# Designing a minibinder against RimI, one mutation at a time

The target is the ribosomal protein S18 acetylase RimI from Flavobacteriaceae.

Target sequence: MLVFREAKSTDVDRIANLHAQSWQQNYRGSFSDKFLDNEVLDDRLTVWHERFNNPKENQHIVIAEENGQLLGFICSYFKESAIYGTYLDNLHVSDAAKGKGIGTKLMGKLAQEINGRNYKNGFYLWVLNTNYAAISFYDRIGGKSLETVEANDIGDTVFQKTRYVWKDMNVFLKVVNTKIRIER

Starting binder, 70 residues: MEIDVEDIRNEADVARAMEALLRSRDGQGAARYLRRLMRYLYRNNRRLLRFIFRLMRQNPALRDLLRHDI

The two are predicted to dock like this:
Amino acid sequence: MLVFREAKSTDVDRIANLHAQSWQQNYRGSFSDKFLDNEVLDDRLTVWHERFNNPKENQHIVIAEENGQLLGFICSYFKESAIYGTYLDNLHVSDAAKGKGIGTKLMGKLAQEINGRNYKNGFYLWVLNTNYAAISFYDRIGGKSLETVEANDIGDTVFQKTRYVWKDMNVFLKVVNTKIRIER
Amino acid sequence: MEIDVEDIRNEADVARAMEALLRSRDGQGAARYLRRLMRYLYRNNRRLLRFIFRLMRQNPALRDLLRHDI
Repeated sequence: MLVFREAKSTDVDRIANLHAQSWQQNYRGSFSDKFLDNEVLDDRLTVWHERFNNPKENQHIVIAEENGQLLGFICSYFKESAIYGTYLDNLHVSDAAKGKGIGTKLMGKLAQEINGRNYKNGFYLWVLNTNYAAISFYDRIGGKSLETVEANDIGDTVFQKTRYVWKDMNVFLKVVNTKIRIER
Repeated sequence: MEIDVEDIRNEADVARAMEALLRSRDGQGAARYLRRLMRYLYRNNRRLLRFIFRLMRQNPALRDLLRHDI
């Protein structure tokens, strides 16, 4: 049975492993092979252990699982920006979950949470500038690209990322509910 | 950052490194160093890693170093 629930501390290693595997598989060329092959698992483990040991008040982590297997997760920070709203920090779906619309369902649940809490300004995310498939998808579901910046806070490379925003959760939910299953 | 992560051996070394990170004008470089230190301690000294977690719980500015934002 497919279940969506808030993450517990016992999920931390599964989330970190899925996150690292997703980066190893999908972010070649954006991060170095050295970082992805040798460091990324420990990087994600330490970040996720910190998040569960010191959760911020606005931190919200939801997992999707089926028959005890982790299919995906979403990590967000409610009202992280007074201007851009809730920050969608991470959304990753396992290869085994492709074709089930898990990523779309997780994003829809975030939008429903934002609406249910009456939070303003919707949500935003950063996408790697070289992730053309994700950018194309975000454009198609009504995201607006606002700015591109350089960053070097992760790994050992300088990379570029673009901020995408969605202001109206009702508009977003219509698109997601009537259209496209996506896998990340 | 002048201190190699392998030279962080005790709580005083950790405290000194964290103070240097808080004073850095290069917030992204400070975040990169903190991540590297945490990875090293995860492998080599989990007691010091948990000390860092306690410092970050007590000092929101340290936790904010790992924020993704601009």

The structures here are computed, and every verdict on binding is a prediction drawn from a modelled interface, not a measurement.

## 1. Arg67Leu

Introduced into the starting binder, which was the first reference, Arg67Leu was predicted to be a setback for binding. Arg67 sits in the loop near the binder's C-terminus. It formed a salt bridge with the target's Glu80, although the target's Lys56, also positively charged, was close by. With Leu67 the model no longer settled on a convincing placement at the interface, so there are no new contacts to compare. The likely cost was the charge: leucine is uncharged and can't pair with Glu80. The reference kept Arg67.

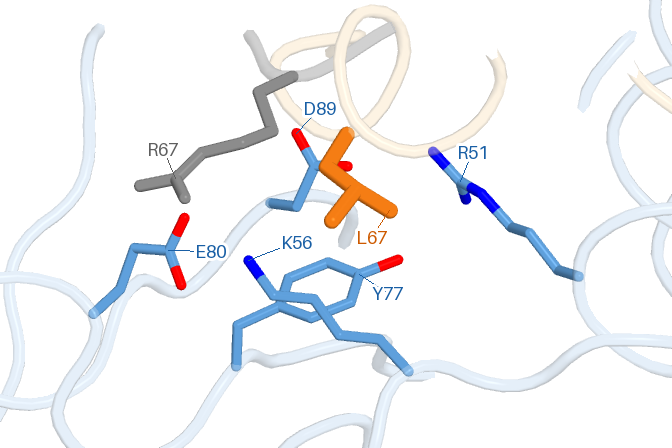
Close-up of Arg67Leu, with the old side chain in gray, the new one in orange and target residues, including Lys56 and Glu80, in blue. Only one of the repeated predictions is pictured each time, with dashes for its possible hydrogen bonds; some don't hold up in repeat predictions, and the text doesn't count them.

## 2. Tyr42Gln

Grafting Tyr42Gln onto the reference was predicted to loosen its grip on the target. Tyr42 is in the binder's second helix, where its ring lay against the target's Leu45 and Thr46. The glutamine version gave no reliable pose, so its own contacts can't be read. A plausible reason is the loss of an aromatic surface against Leu45, since glutamine is polar and has no ring. Tyr42 stayed.

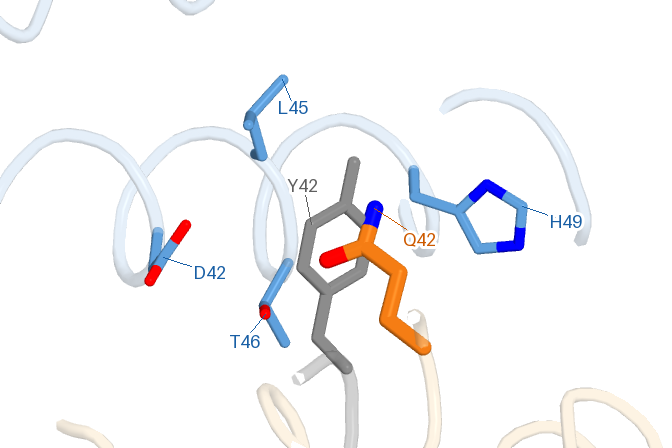
Close-up of Tyr42Gln, with the target's Asp42, Leu45, Thr46 and His49 drawn.

## 3. Gln28His

The Gln28His variant showed reduced predicted binding to the target. Gln28, also in helix 2, touched the target's Ala151 and Asp153, and its side chain hydrogen-bonded to the backbone of Asn152. Once histidine was in place, the modelled interface became too uncertain to interpret. Histidine can hydrogen-bond too, but its ring has a different shape from glutamine's flexible amide, so it may not have replaced that bond. The reference was again unchanged.

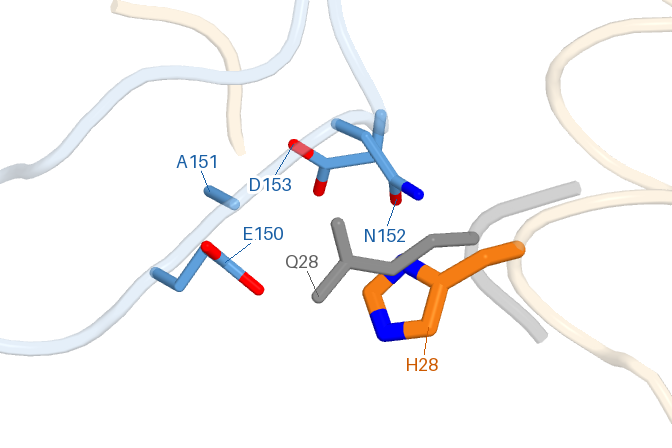
Close-up of Gln28His, with the target's Glu150, Ala151, Asn152 and Asp153 drawn.

## 4. Phe51Val

Swapped into the reference, the Phe51Val change was predicted to boost binding to the target. Position 51 is in helix 3, and neither the phenylalanine nor the valine had a steady contact with the target. The one recorded difference was elsewhere: the binder's Asp69 now rested against the target's Trp23. That contact doesn't show why a smaller side chain at 51 helped, and the contacts leave the cause open. Phe51Val was carried forward into the new reference.

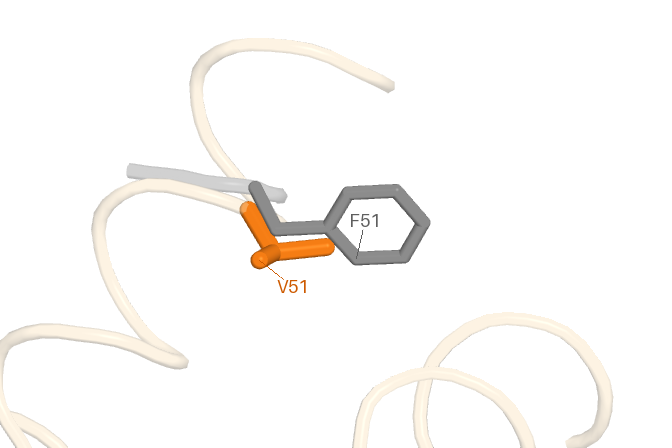
Close-up of Phe51Val, where no target residue is close enough to be drawn.

## 5. Ile70Phe

In the Ile70Phe variant, the bond with the target was predicted to be much stronger than in the reference. Residue 70 is the binder's last. As isoleucine, it touched the target's Tyr27, Leu128 and Phe159, while its backbone hydrogen-bonded to His19, Trp23 and Asn90.

Phe70 kept all of those and added a backbone hydrogen bond to His92, plus side-chain contact with Trp23, Phe31, Trp126, Ile154 and Lys161. A larger, aromatic side chain probably suits this pocket because so much of its lining is aromatic or greasy.

Elsewhere, the binder's Arg35 gained a salt bridge with the target's Asp43, and Asp69 lost a backbone hydrogen bond to Tyr87. Ile70Phe joined the reference.

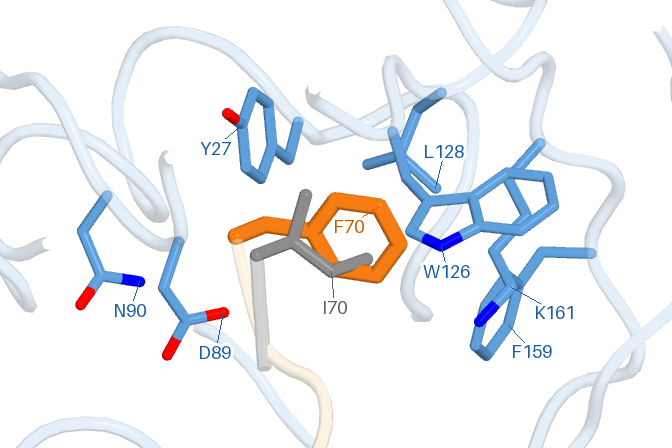
Close-up of Ile70Phe, with target residues including Tyr27, Trp126, Leu128 and Phe159 drawn.

## 6. Arg32Gln

Introduced into the new reference, Arg32Gln was predicted to be a severe setback for binding. Arg32, in helix 2, hydrogen-bonded to the target's Asn152 through both that residue's backbone and its side chain, and lay against Asn152 and Asp153. The model couldn't place the glutamine variant with any confidence. Glutamine can still hydrogen-bond, but it is shorter and uncharged, so it may have been a poor stand-in beside the acidic Asp153. Arg32 was kept.

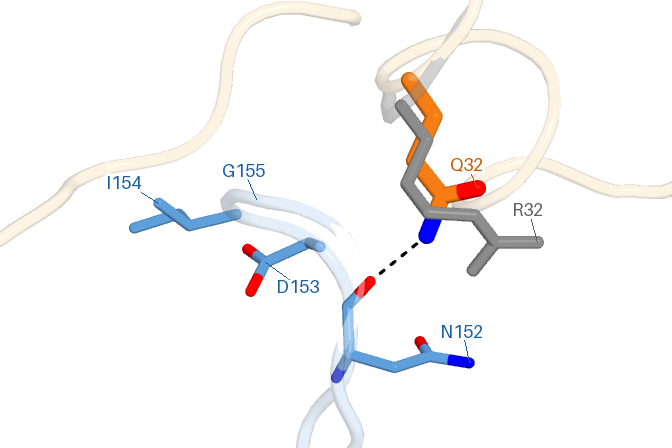
Close-up of Arg32Gln, with the target's Asn152, Asp153, Ile154 and Gly155 drawn.

## 7. Asp69Ser

Grafting Asp69Ser onto the reference was predicted to loosen its grip on the target by a wide margin. Asp69, in the C-terminal loop, formed salt bridges with the target's Arg44 and Arg51 and touched Trp23. Its backbone hydrogen-bonded to Asp89, even though the two acidic side chains were close together.

Ser69 kept that backbone bond and gained a side-chain hydrogen bond to Tyr87, but lost both salt bridges and the contact with Trp23. The new bond apparently didn't make up for the missing negative charge. The reference kept Asp69.

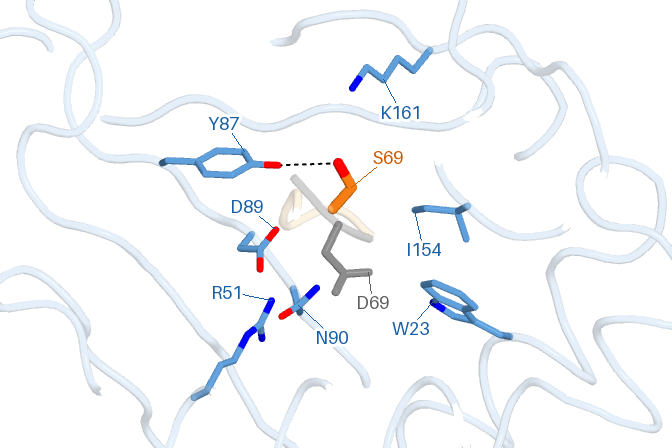
Close-up of Asp69Ser, with target residues including Trp23, Arg51, Tyr87 and Asp89 drawn.

## 8. Arg57Asn

The Arg57Asn variant showed greatly reduced predicted binding to the target. Arg57 is in helix 3, where it hydrogen-bonded to the target's Asn54 and lay against it. No trustworthy interface came out of the model with asparagine there. Asparagine is polar as well, but much shorter, so it may not have reached Asn54 in the same way. Arg57 remained in the reference.

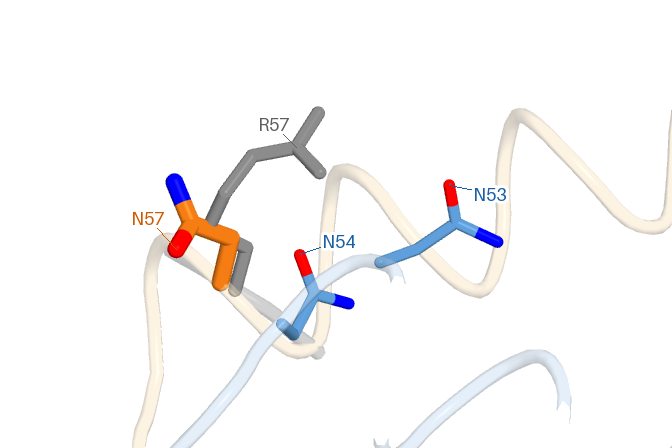
Close-up of Arg57Asn, with the target's Asn53 and Asn54 drawn.

## 9. Arg32Glu

Swapped into the reference, the Arg32Glu change was predicted to impair binding to the target badly. This was the position tried in round 6, with the same starting contacts: hydrogen bonds to the target's Asn152 and packing against Asn152 and Asp153. Glutamate, too, left the model without a dependable pose. It reverses the charge, which would probably be unwelcome beside Asp153. With the neutral glutamine also predicted to be far worse, the two rounds agree in favoring arginine here. The reference didn't change.

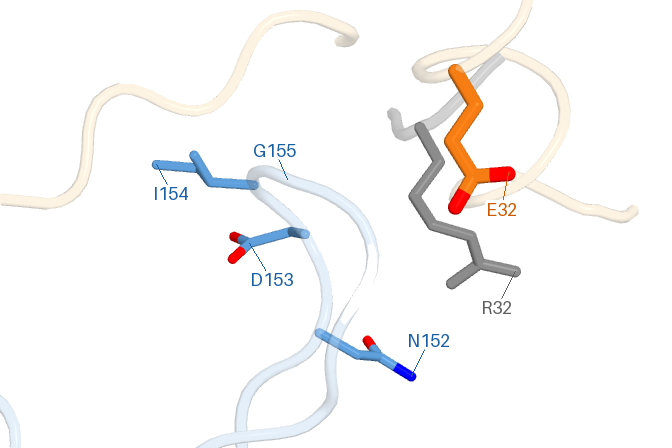
Close-up of Arg32Glu, with the target's Asn152, Asp153, Ile154 and Gly155 drawn.

## 10. Asp69Asn

In the Asp69Asn variant, the bond with the target was predicted to be far weaker than in the reference. Asparagine is nearly the same size as aspartate but carries no charge, which makes this a sharper test than serine was.

Asn69 made backbone hydrogen bonds to the target's Tyr87 and Asp89, yet the salt bridges with Arg44 and Arg51 were gone, as was the contact with Trp23. The binder's Phe70 picked up Val127, while its Arg35 lost the salt bridge with Asp43 and its contact with Ile154. Losing the negative charge is the likeliest common thread with Asp69Ser. Asp69 stayed.

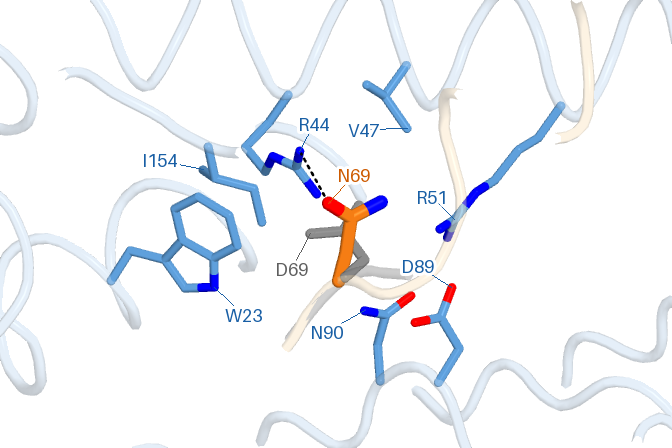
Close-up of Asp69Asn, with target residues including Trp23, Arg44, Arg51 and Asp89 drawn.

## 11. Arg54Ala

Introduced into the reference, Arg54Ala was predicted to be an improvement for binding. Position 54 is in helix 3, and neither arginine nor alanine had a steady contact with the target. Two changes appeared elsewhere on the binder: Arg57 gained a hydrogen bond to the target's Asn53, and Arg67 now lay against Glu80. Both fit a better interface, but nothing in the contacts shows how residue 54 would have caused them. Arg54Ala was carried forward.

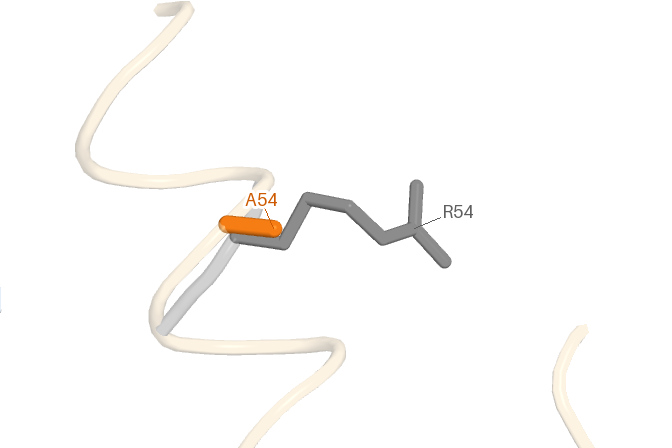
Close-up of Arg54Ala, where no target residue is close enough to be drawn.

## 12. Ile52Val

Grafting Ile52Val onto the reference was predicted to improve its grip on the target. This is another helix 3 position with no steady target contact before or after, and the mutation only trims a greasy side chain slightly. The recorded gain was at the binder's Met38, which now touched the target's Val47. Whether that contact accounts for the result is unclear. Ile52Val became part of the reference.

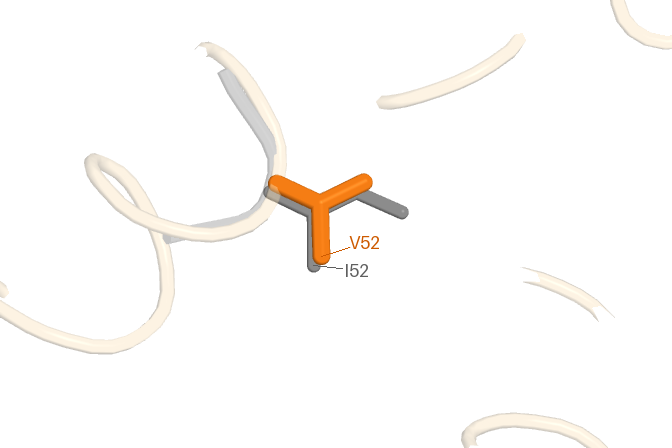
Close-up of Ile52Val, where no target residue is close enough to be drawn.

## 13. Phe53Gln

The Phe53Gln variant showed much lower predicted binding to the target. Phe53 is in helix 3, right next to the position just changed, but it does face the target: its ring lay against His49, Glu50 and Asn53, and its backbone hydrogen-bonded to Asn54. With glutamine the modelled interface lost its definition. The likely cause is the loss of a large aromatic side chain that filled this spot. Phe53 was retained.

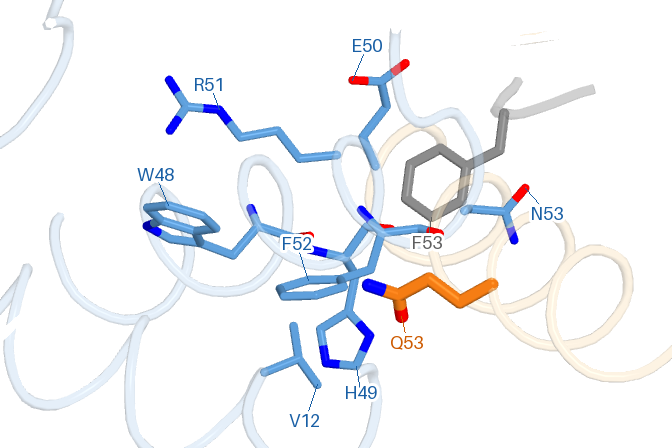
Close-up of Phe53Gln, the variant laid onto the earlier design's pose, with target residues including His49, Glu50 and Asn53 drawn.

## 14. Arg39Gln

Swapped into the reference, the Arg39Gln change was predicted to impair binding to the target severely. Arg39, in helix 2, formed salt bridges with the target's Glu39 and Asp43 and also touched Asp42. Gln39 still touched Asp42 and Asp43 and hydrogen-bonded to Asp43, but both salt bridges were gone.

Nearby, the binder's Tyr42 lost its contact with Asp42, and its Arg43 lost a salt bridge with Glu39. Against such an acidic patch, a positive charge was probably worth more than a neutral hydrogen bond. The reference kept Arg39.

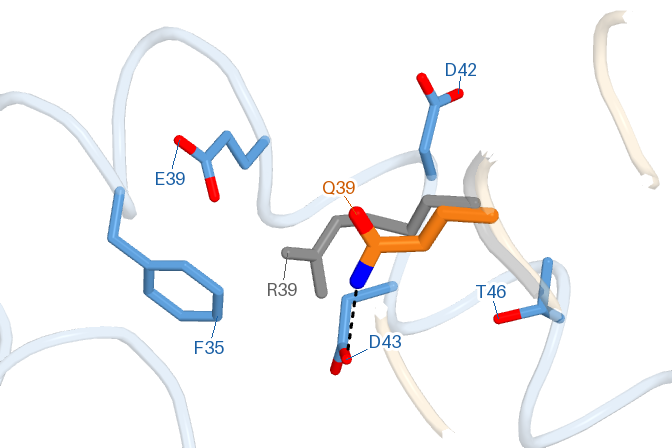
Close-up of Arg39Gln, with target residues including Glu39, Asp42 and Asp43 drawn.

## 15. Arg57Gln

In the Arg57Gln variant, the bond with the target was predicted to be weaker than in the reference. By this point Arg57 hydrogen-bonded to both Asn53 and Asn54 of the target. Gln57 still lay against Asn54 but made neither hydrogen bond. Glutamine is longer than the asparagine tried in round 8 but still shorter than arginine, so reach may again have been the problem. Arg57 stayed.

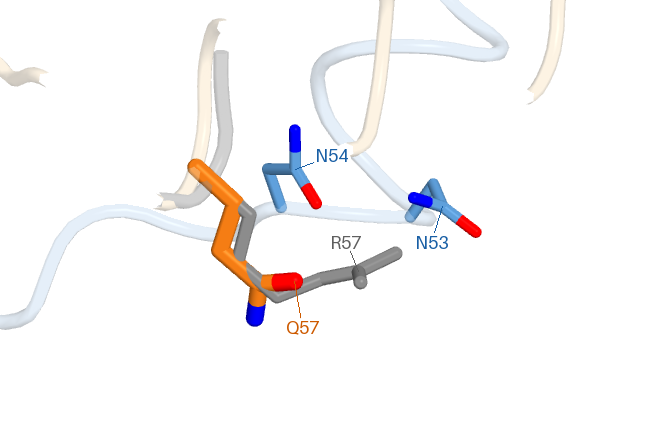
Close-up of Arg57Gln, with the target's Asn53 and Asn54 drawn.

## The final design

The best design overall is the reference left standing after round 12. It carries Phe51Val, Ile52Val, Arg54Ala and Ile70Phe, and is predicted to bind far better than the starting binder.

Final sequence: MEIDVEDIRNEADVARAMEALLRSRDGQGAARYLRRLMRYLYRNNRRLLRVVFALMRQNPALRDLLRHDF

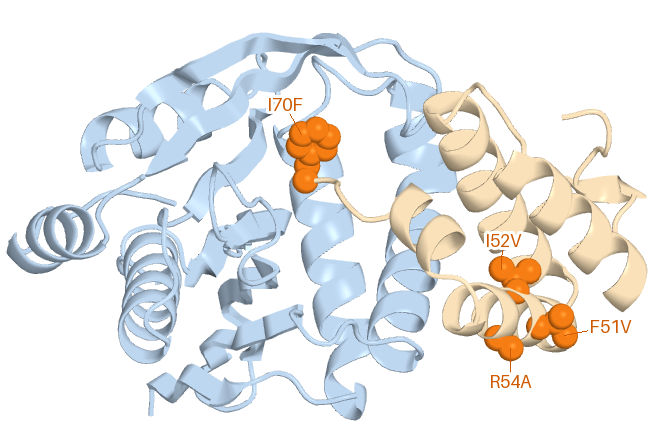
The whole final complex, with the target in pale blue, the binder in pale orange and the side chains that differ from the start as orange spheres.

## What this target wants from a binder

The predictions favor a large aromatic residue at the binder's C-terminus. Phe70 reaches a pocket lined by the target's Trp23, Tyr27, Phe31, Trp126, Leu128 and Phe159, and it gave the clearest gain of any single mutation. Just before it, position 69 should be acidic to pair with the target's Arg44 and Arg51; both neutral replacements were predicted to be far worse.

Helix 2 needs positive charge where it meets the target's Glu39, Asp42 and Asp43. Arg39 is the tested case, while Arg35 and Arg43 make similar contacts but were never mutated. Further along the interface, Arg32 and Gln28 hold on to the stretch around Asn152, and none of the replacements tried there was predicted to match them. Aromatic residues are favored at 42 and 53, arginine at 57 to reach Asn53 and Asn54, and arginine at 67 to pair with Glu80.

What to avoid, on these predictions, is giving up charge at 32, 39, 67 or 69, or putting glutamine in place of the aromatics at 42 and 53. Smaller side chains at 51, 52 and 54 were each predicted to help without touching the target, so residues away from the interface are worth testing too, though the contacts don't say why they matter.